Editing a minibinder against a Streptomyces DUF6292 family protein

The target is a DUF6292 family protein from an unclassified Streptomyces.

Target sequence, possibly one domain of the protein: MTTRKVDSRTLATAVGHYMKAVSKELVSRGIAVGAVRSCGPYKAEEHAFDDVEGEVSVAADGAGRPDYVLHWSGVSGWGIGPDQKIPFLRCARWMHAGLLPQPAQVASFCTSFAQNPSRAGYKDAPTYRYAGEEFPDLVRRLAVHTPAEEQPRISCHAAVSARSSLRRPFLS

Starting binder sequence: MFRVRFGKSAAKRAVKILKKVQKENPGLSKEELVKEAFKEFKKRAKEGGMQGYTDEEIIQYLEMVVDAAEKNGSFDSILEMINQ

Modelled complex:
Amino acid sequence: MTTRKVDSRTLATAVGHYMKAVSKELVSRGIAVGAVRSCGPYKAEEHAFDDVEGEVSVAADGAGRPDYVLHWSGVSGWGIGPDQKIPFLRCARWMHAGLLPQPAQVASFCTSFAQNPSRAGYKDAPTYRYAGEEFPDLVRRLAVHTPAEEQPRISCHAAVSARSSLRRPFLS
Amino acid sequence: MFRVRFGKSAAKRAVKILKKVQKENPGLSKEELVKEAFKEFKKRAKEGGMQGYTDEEIIQYLEMVVDAAEKNGSFDSILEMINQ
Repeated sequence: MTTRKVDSRTLATAVGHYMKAVSKELVSRGIAVGAVRSCGPYKAEEHAFDDVEGEVSVAADGAGRPDYVLHWSGVSGWGIGPDQKIPFLRCARWMHAGLLPQPAQVASFCTSFAQNPSRAGYKDAPTYRYAGEEFPDLVRRLAVHTPAEEQPRISCHAAVSARSSLRRPFLS
Repeated sequence: MFRVRFGKSAAKRAVKILKKVQKENPGLSKEELVKEAFKEFKKRAKEGGMQGYTDEEIIQYLEMVVDAAEKNGSFDSILEMINQ
């Protein structure tokens, strides 16, 4: 049986597209967005490193509120946490809406957390995938978020042919 | 104001690199340790597909991890915190 390994950069790019789709939805709602990040698995030494992840940094409304970070785990889906003193993000709440909910659902989760952190989502991280497994399927599922300008285009031969038939009727 | 933050996987990667560099180069100052770790992190980040991270953010994060490890006694203590 033939299998194809997916490199970490391909995974990170696919996740990045999804992070950008969520970021775009947040911006459309007037929510300030900072960093948009993705990270593919890192193989150290003798084992495949964990899984892919992504992040969208979110400003609270107005000065003086803690910033939030929306975190996406390729194992657990979306979580969110406030600014913390520790050197890594620890999500306070998890969305529990599957691995790849729509950007609008994620934005609503973010808003719910900002309004009432104790009632948004759940404390425990769910498990939707085992880390390091089925990366080709994950990339395929994420591909719906690839921007049209980054997808394969209709061939230039077709475009050149259409261009050589300039239409004068549109000058009326 | 946004602070530099890494998710669980990127944070483990950073801590492991710092630990390795310190073990291979005992006696480095914080500045030297971060500088050497940054070189290795950038190399491995290309292999691991890290996107949306600037050089400044990576350096600031590595500095934060060193500070946290000093406060908590070791890089291993930081790894334990990440794995919880």

Every structure and outcome here is a computed prediction, and none comes from a binding measurement.

1. Q: What does R44Q do in the binder's second helix? A: It makes no appreciable predicted difference, so the starting design remains the incumbent. R44 hydrogen-bonds to the target's Y42 and lies against it, while the shorter, neutral glutamine finds no lasting partner. The binder's G52 gains a backbone hydrogen bond, and its R5, G7 and K8 each lose one. The arginine's hold on Y42 appears dispensable.

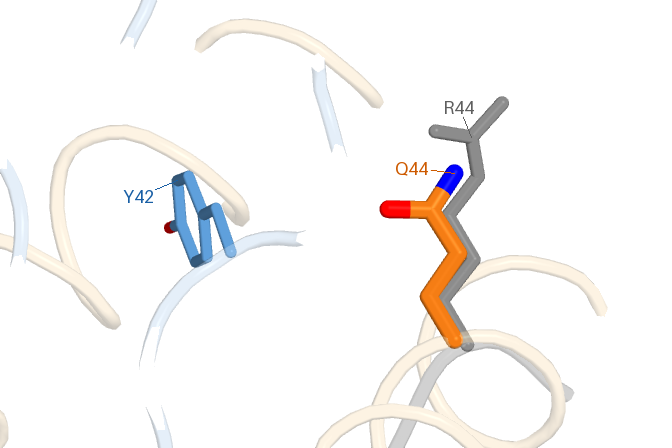
R44Q beside the target's Y42, with the old side chain in gray, the new one in orange and target residues in blue. The close-ups each come from a single predicted structure, whose polar contacts are dashed; only those that persist from model to model count as bonds in the text.

2. Q: How does E57T fare in the third helix? A: It brings a predicted loss and is dropped. The binder's E57 forms a salt bridge with R37, on a target strand, and the short, uncharged threonine hardly reaches that arginine. The binder's R5 and G7 also lose backbone hydrogen bonds, but they did so harmlessly in the first candidate, making the missing charge pair the likelier cause.

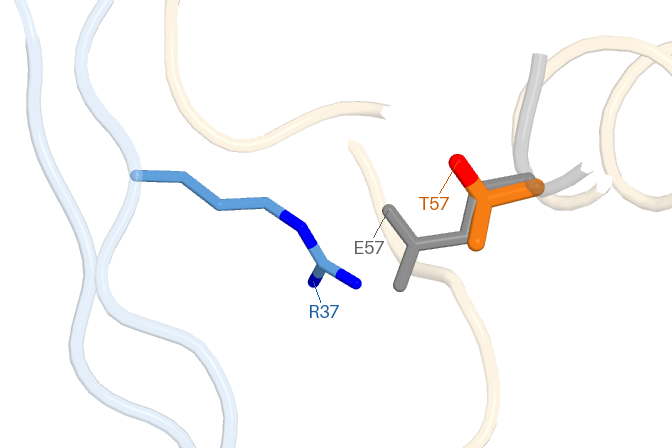
E57T with the target's R37.

3. Q: What comes of combining K12H, K46Y, E47D and E57D? A: The prediction stays level, and the incumbent stands. The binder's H12 trades a salt bridge with target D50 for packing against target F49. Its Y46 makes a backbone hydrogen bond to target R9, and its D47 stays peripheral. The binder's D57 keeps the salt bridge to target R37, which suggests that a shorter acid can serve, though the other edits could mask a cost.

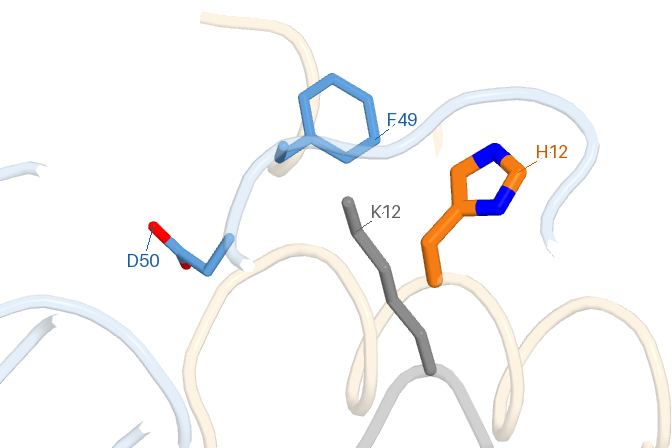
K12H with the target's F49 and D50.

4. Q: What about an aromatic ring in the second helix, with R44F? A: This is a predicted tie, and the edit is not kept. Phenylalanine rests against the target's Y42 as arginine did, but cannot supply the hydrogen bond. With glutamine also tolerated, position 44 seems to need neither a positive charge nor that bond.

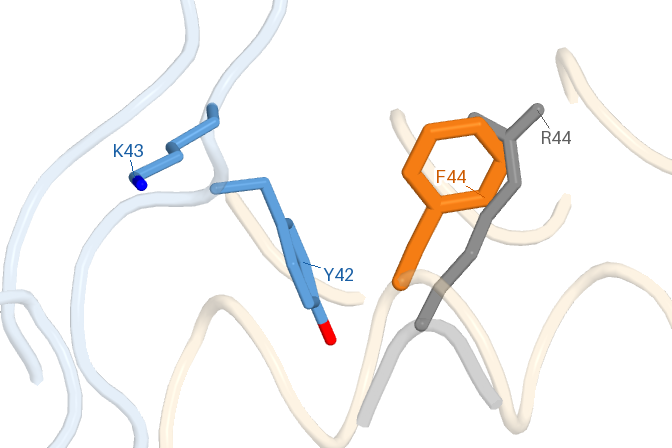
R44F with the target's Y42 and K43.

5. Q: Does reversing a charge with E47R matter? A: The predicted outcome is essentially unchanged, and so is the incumbent. The binder's E47, in the second helix, only grazes the target's S8, and arginine only grazes its R9. Neither side chain seems engaged enough for its charge to count.

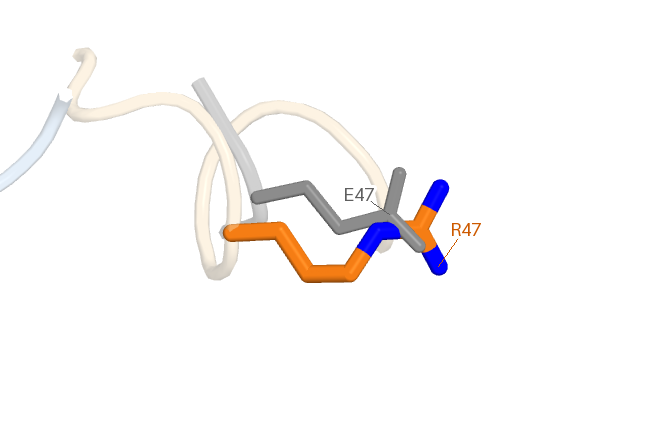
E47R, with no target residue near enough to draw.

6. Q: And a hydrophobic residue there, with E47I? A: Neither a gain nor a loss is predicted, so E47 stays. Isoleucine skims the target's S8 and R9 without settling against them. Acidic, basic and nonpolar residues fare alike here, as one would expect at the rim of an interface.

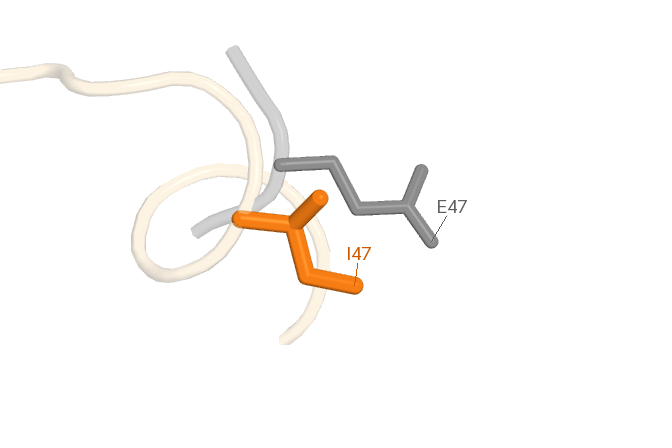
E47I, with no target residue within drawing range.

7. Q: What happens when G48H adds a side chain late in the second helix? A: The result is a predicted loss, and glycine is retained. The binder's G48 shares a backbone hydrogen bond with the target's G40. Histidine preserves it, bonds to the backbone of target P41 and leans on target Y42. Elsewhere, the binder's S9 slips off target E53, among other shifts. A bulky ring may be awkward so close to the target's loop, but the contacts alone do not explain the result.

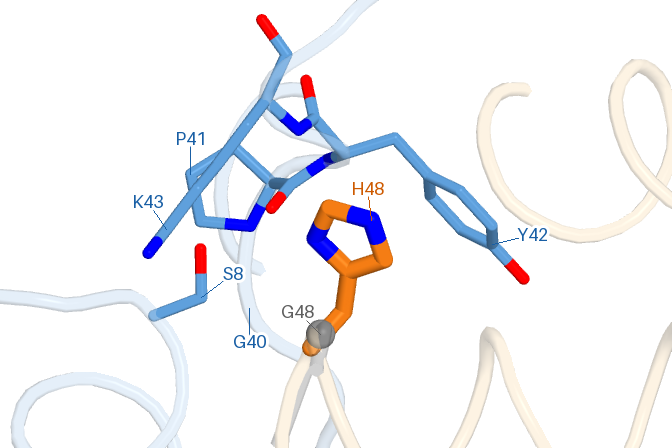
G48H with the target's G40, P41, Y42 and K43.

8. Q: How do F2I, R5N, G48E and M81N do together? A: They come out even in the prediction and are set aside. In the binder's opening loop, position 2 has no lasting contact either way. N5 gives up arginine's salt bridge with target D83 but adds hydrogen bonds to the backbone of target I86 and L89. The binder's E48 loses the bond to target G40, and N81, in the fourth helix, loses methionine's packing against target I86 and F88. The new bonds may offset these losses, but the effects cannot be separated.

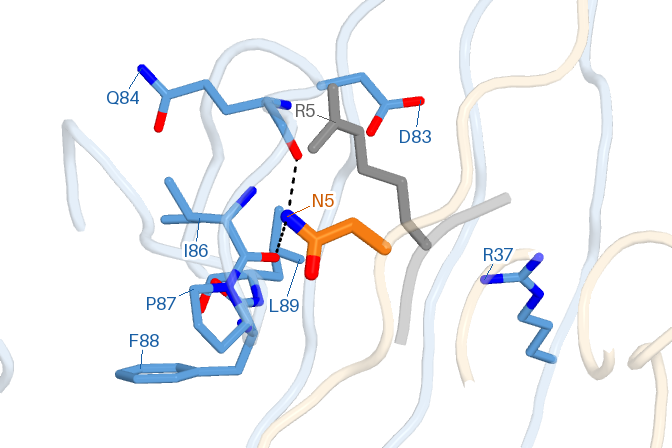
R5N with the target's R37, D83, Q84, I86 and L89.

9. Q: What does M1I do at the very start of the chain? A: It leaves the prediction about where it was and is not adopted. The binder's M1 merely brushes the target's D67, and isoleucine makes no persistent contact. The neighbouring R3 and R5 loosen their hold on target D83 and Q84 without evident cost.

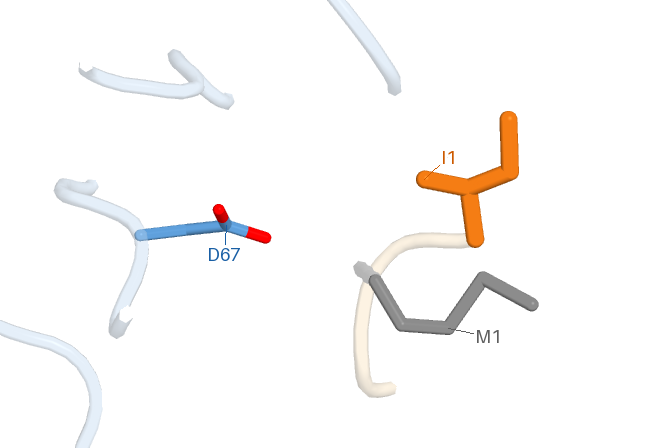
M1I with the target's D67.

10. Q: What is the effect of K8P at the beginning of the first helix? A: It delivers a predicted gain and becomes the incumbent. The binder's K8 made a backbone hydrogen bond to target E53. Proline, which has no backbone NH to donate, sits lightly near target E53, H71 and L89. The binder's K12 now nestles against target D50, while its R3 stops packing against target D83. These contacts offer no clear explanation. Proline often suits the first turn of a helix, so it may help by stiffening this junction.

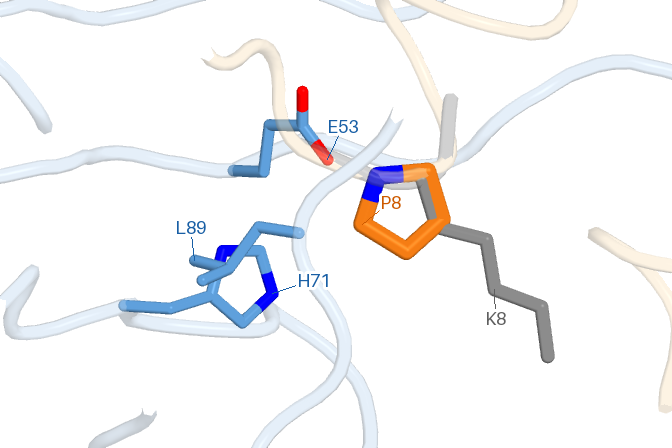
K8P with the target's E53, H71 and L89.

11. Q: Where do F6M, P8K, K16R and E70K leave the design? A: Together they give a predicted loss, so the proline design carries on. The binder's M6 keeps phenylalanine's backbone hydrogen bond with target L89, and K8 regains its bond to target E53. In the first helix, R16 adds a salt bridge to target D50 and packs against target A48, while position 70 still has no regular partner. Removing the proline is the natural suspect, since adding it helped in isolation, but this candidate cannot establish that.

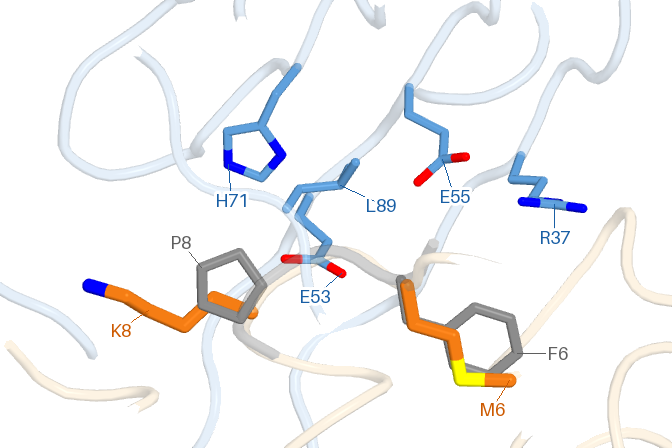
F6M and P8K with the target's E53, E55, H71 and L89.

12. Q: What follows from R44Y, E47H, Q51E and G52Y? A: A large predicted loss rules the set out. The binder has no reliable placement, so only the old contacts can guide us. Q51, in the loop after the second helix, lay against target A12, hydrogen-bonded to target T13 and paired its backbone with target S38. The binder's G52 sat near target V36 and R37. Since positions 44 and 47 tolerated other substitutions, the new charge and bulk in this loop seem the likelier trouble.

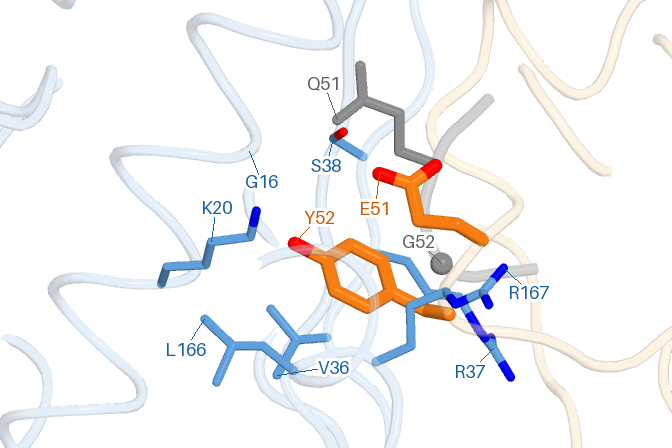
Q51E and G52Y laid onto the earlier design's pose, with the target's V36, R37 and S38.

13. Q: How does R3H perform in the opening loop? A: The prediction holds steady, and the incumbent keeps its place. In this design the binder's R3 makes only glancing contact with the target's Q84, and histidine does the same with the target's D83. Arginine apparently has little to lose here.

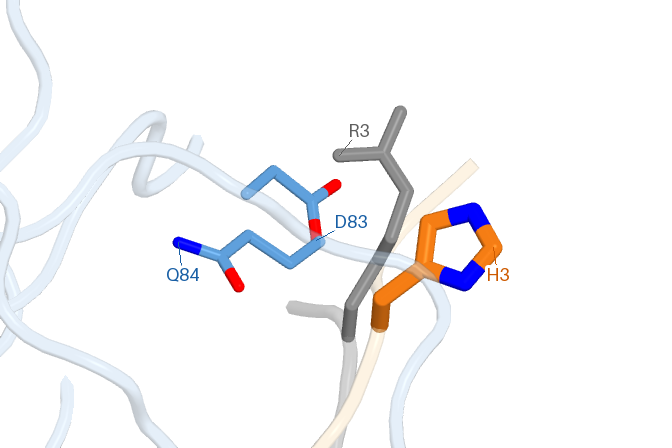
R3H with the target's D83 and Q84.

14. Q: What do R5K, M50G, Q51F and I82L add up to? A: They amount to a large predicted loss and are discarded. No dependable binding arrangement emerges. All four replaced residues had contacts: the binder's R5 with target R37 and Q84, M50 with target C39, Q51 with target A12, T13 and S38, and I82 with target F88. Glycine removes methionine's packing surface, and phenylalanine cannot reproduce glutamine's side-chain hydrogen bond. Suspicion again falls on the loop around Q51, though no edit is isolated.

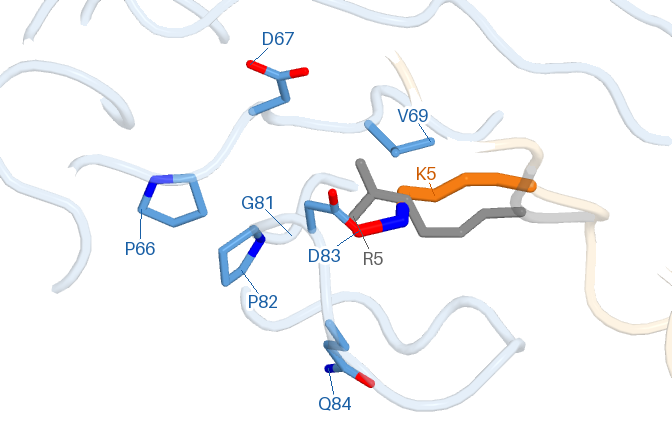
R5K with the target's D67, V69, P82, D83 and Q84.

15. Q: How does the combination of R3H, F6M, R44Q and G48S fare? A: It yields a predicted gain, and all four edits join P8 in the new incumbent. The binder's H3 now hydrogen-bonds to target D83 and packs against it and K85, while M6 preserves the backbone bond with target L89. The binder's Q44 rests on target Y42 without arginine's hydrogen bond. Its S48 keeps the backbone bond with target G40 and adds packing against G40 and Y42, plausibly because serine is small enough to fit. The unedited F2 also settles onto target S57, V58 and A59, although a few contacts lapse elsewhere. R3H and R44Q were each neutral alone, so the benefit could come from the other edits or from the combination.

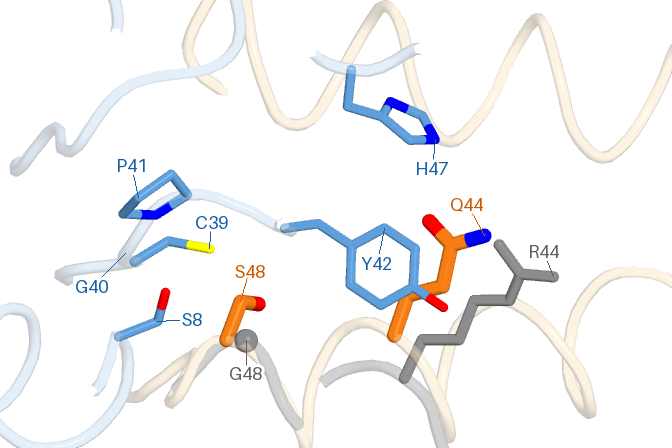
G48S and R44Q with the target's G40, P41 and Y42.

16. Q: What is the verdict on R5Y, G7E, A11I and Y53S? A: The predicted loss is large, and none is carried forward. The binder's Y5 gives up arginine's salt bridge to target D83 and its hydrogen bonds to the backbone of target Q84 and I86. E7 puts a negative charge beside the target's E53 and E55, which probably repel it. The binder's I11 adds packing on target P87 and F88, and its S53 exchanges tyrosine's packing on target R37 for a hydrogen bond. The binder's F2 also loses much of its footing. The charge clash and disrupted opening loop are plausible causes.

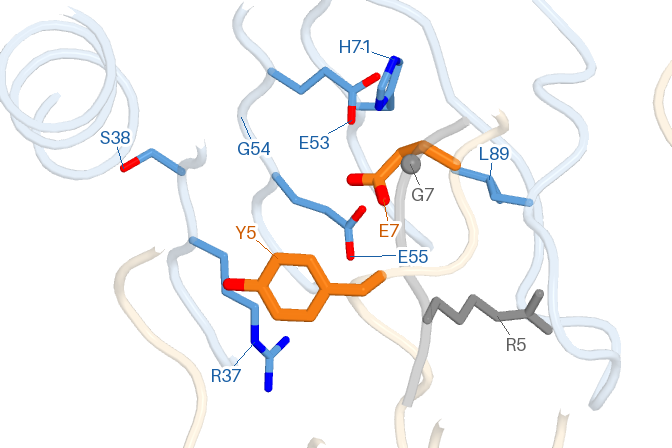
R5Y and G7E with the target's R37, E53, E55 and H71.

17. Q: What results from M1I, H3S, K16F and Q51S? A: This candidate shows a predicted loss, leaving the incumbent in place. The binder's I1 and S3 have no lasting contacts, so histidine's hold on target D83 and K85 is gone, and F2 loses packing too. The binder's F16 gains contact with target E46 and H47. Its S51 keeps the backbone pairing with target S38 and adds another bond there, but no longer reaches target T13. Shortening the side chains at 3 and 51 may cost more than the new contacts repay.

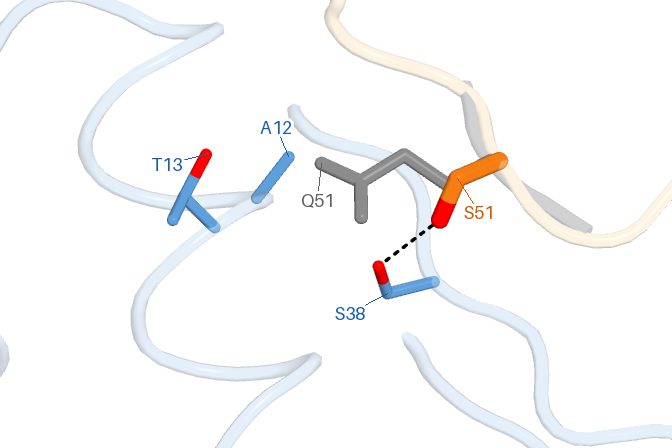
Q51S with the target's A12, T13 and S38.

18. Q: What do M6I, R13W, S48Y and E57Y do as a group? A: They produce a large predicted loss and are rejected. The binder's I6 loses the backbone bond with target L89. In the first helix, W13 still lies against target Y42 but forfeits arginine's salt bridge to target D50 and hydrogen bond to target G40. The binder's Y48 also loses its bond with G40, packing against target Y42 and K43 instead. Its Y57 touches and hydrogen-bonds to target R37 but offers no countercharge. The blame cannot be divided, though the changes at 48 and 57 echo the losses from G48H and E57T.

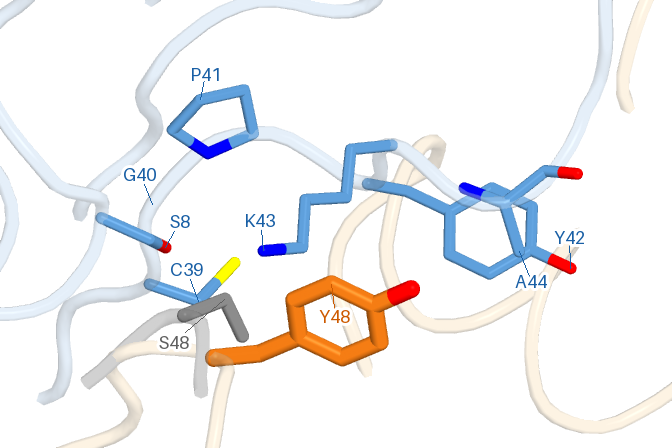
S48Y with the target's G40, P41, Y42 and K43.

The best design overall is candidate 15, which carries R3H, F6M, K8P, R44Q and G48S. It represents a large predicted gain over the start, with a confidently modelled interface.

Final binder sequence: MFHVRMGPSAAKRAVKILKKVQKENPGLSKEELVKEAFKEFKKQAKESGMQGYTDEEIIQYLEMVVDAAEKNGSFDSILEMINQ

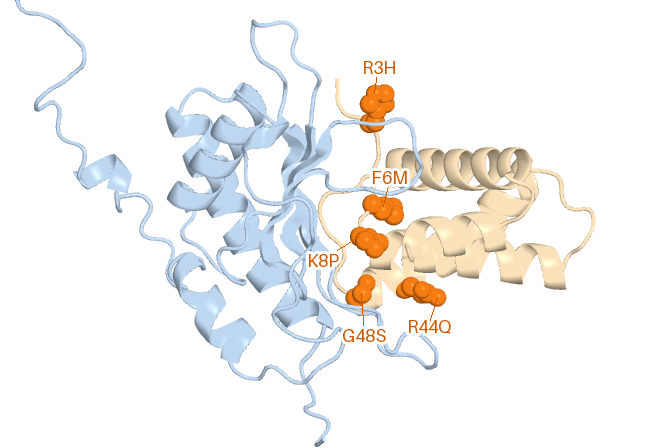
The final complex, with the target in pale blue, the binder in pale orange and side chains that differ from the start as orange spheres.

So what does this target want from a binder? The clearest evidence comes from single edits: the predictions favor proline at binder position 8 and an acid at 57 to pair with target R37. At 48 they lean toward a small residue, glycine or serine, against the target's G40 to Y42 loop.

Combined edits give softer support for keeping the binder's Q51 to reach target T13, with M50 and G52 beside it, and R13 to bridge target G40 and D50. In the opening loop, the favored design has F2 packing near target V58, H3 at target D83, a hydrogen-bond donor at 5 and the backbone of M6 paired with target L89. The binder's Y61, M64, A68, M81 and I82 provide a largely nonpolar surface for target P87 and F88, though none was tested alone. Positions 1, 44 and 47 look permissive.

The predictions argue against removing the charge at 57 or placing a bulky ring at 48. More tentatively, they disfavor remodelling the loop around Q51 or putting an acid at position 7, beside the target's E53 and E55.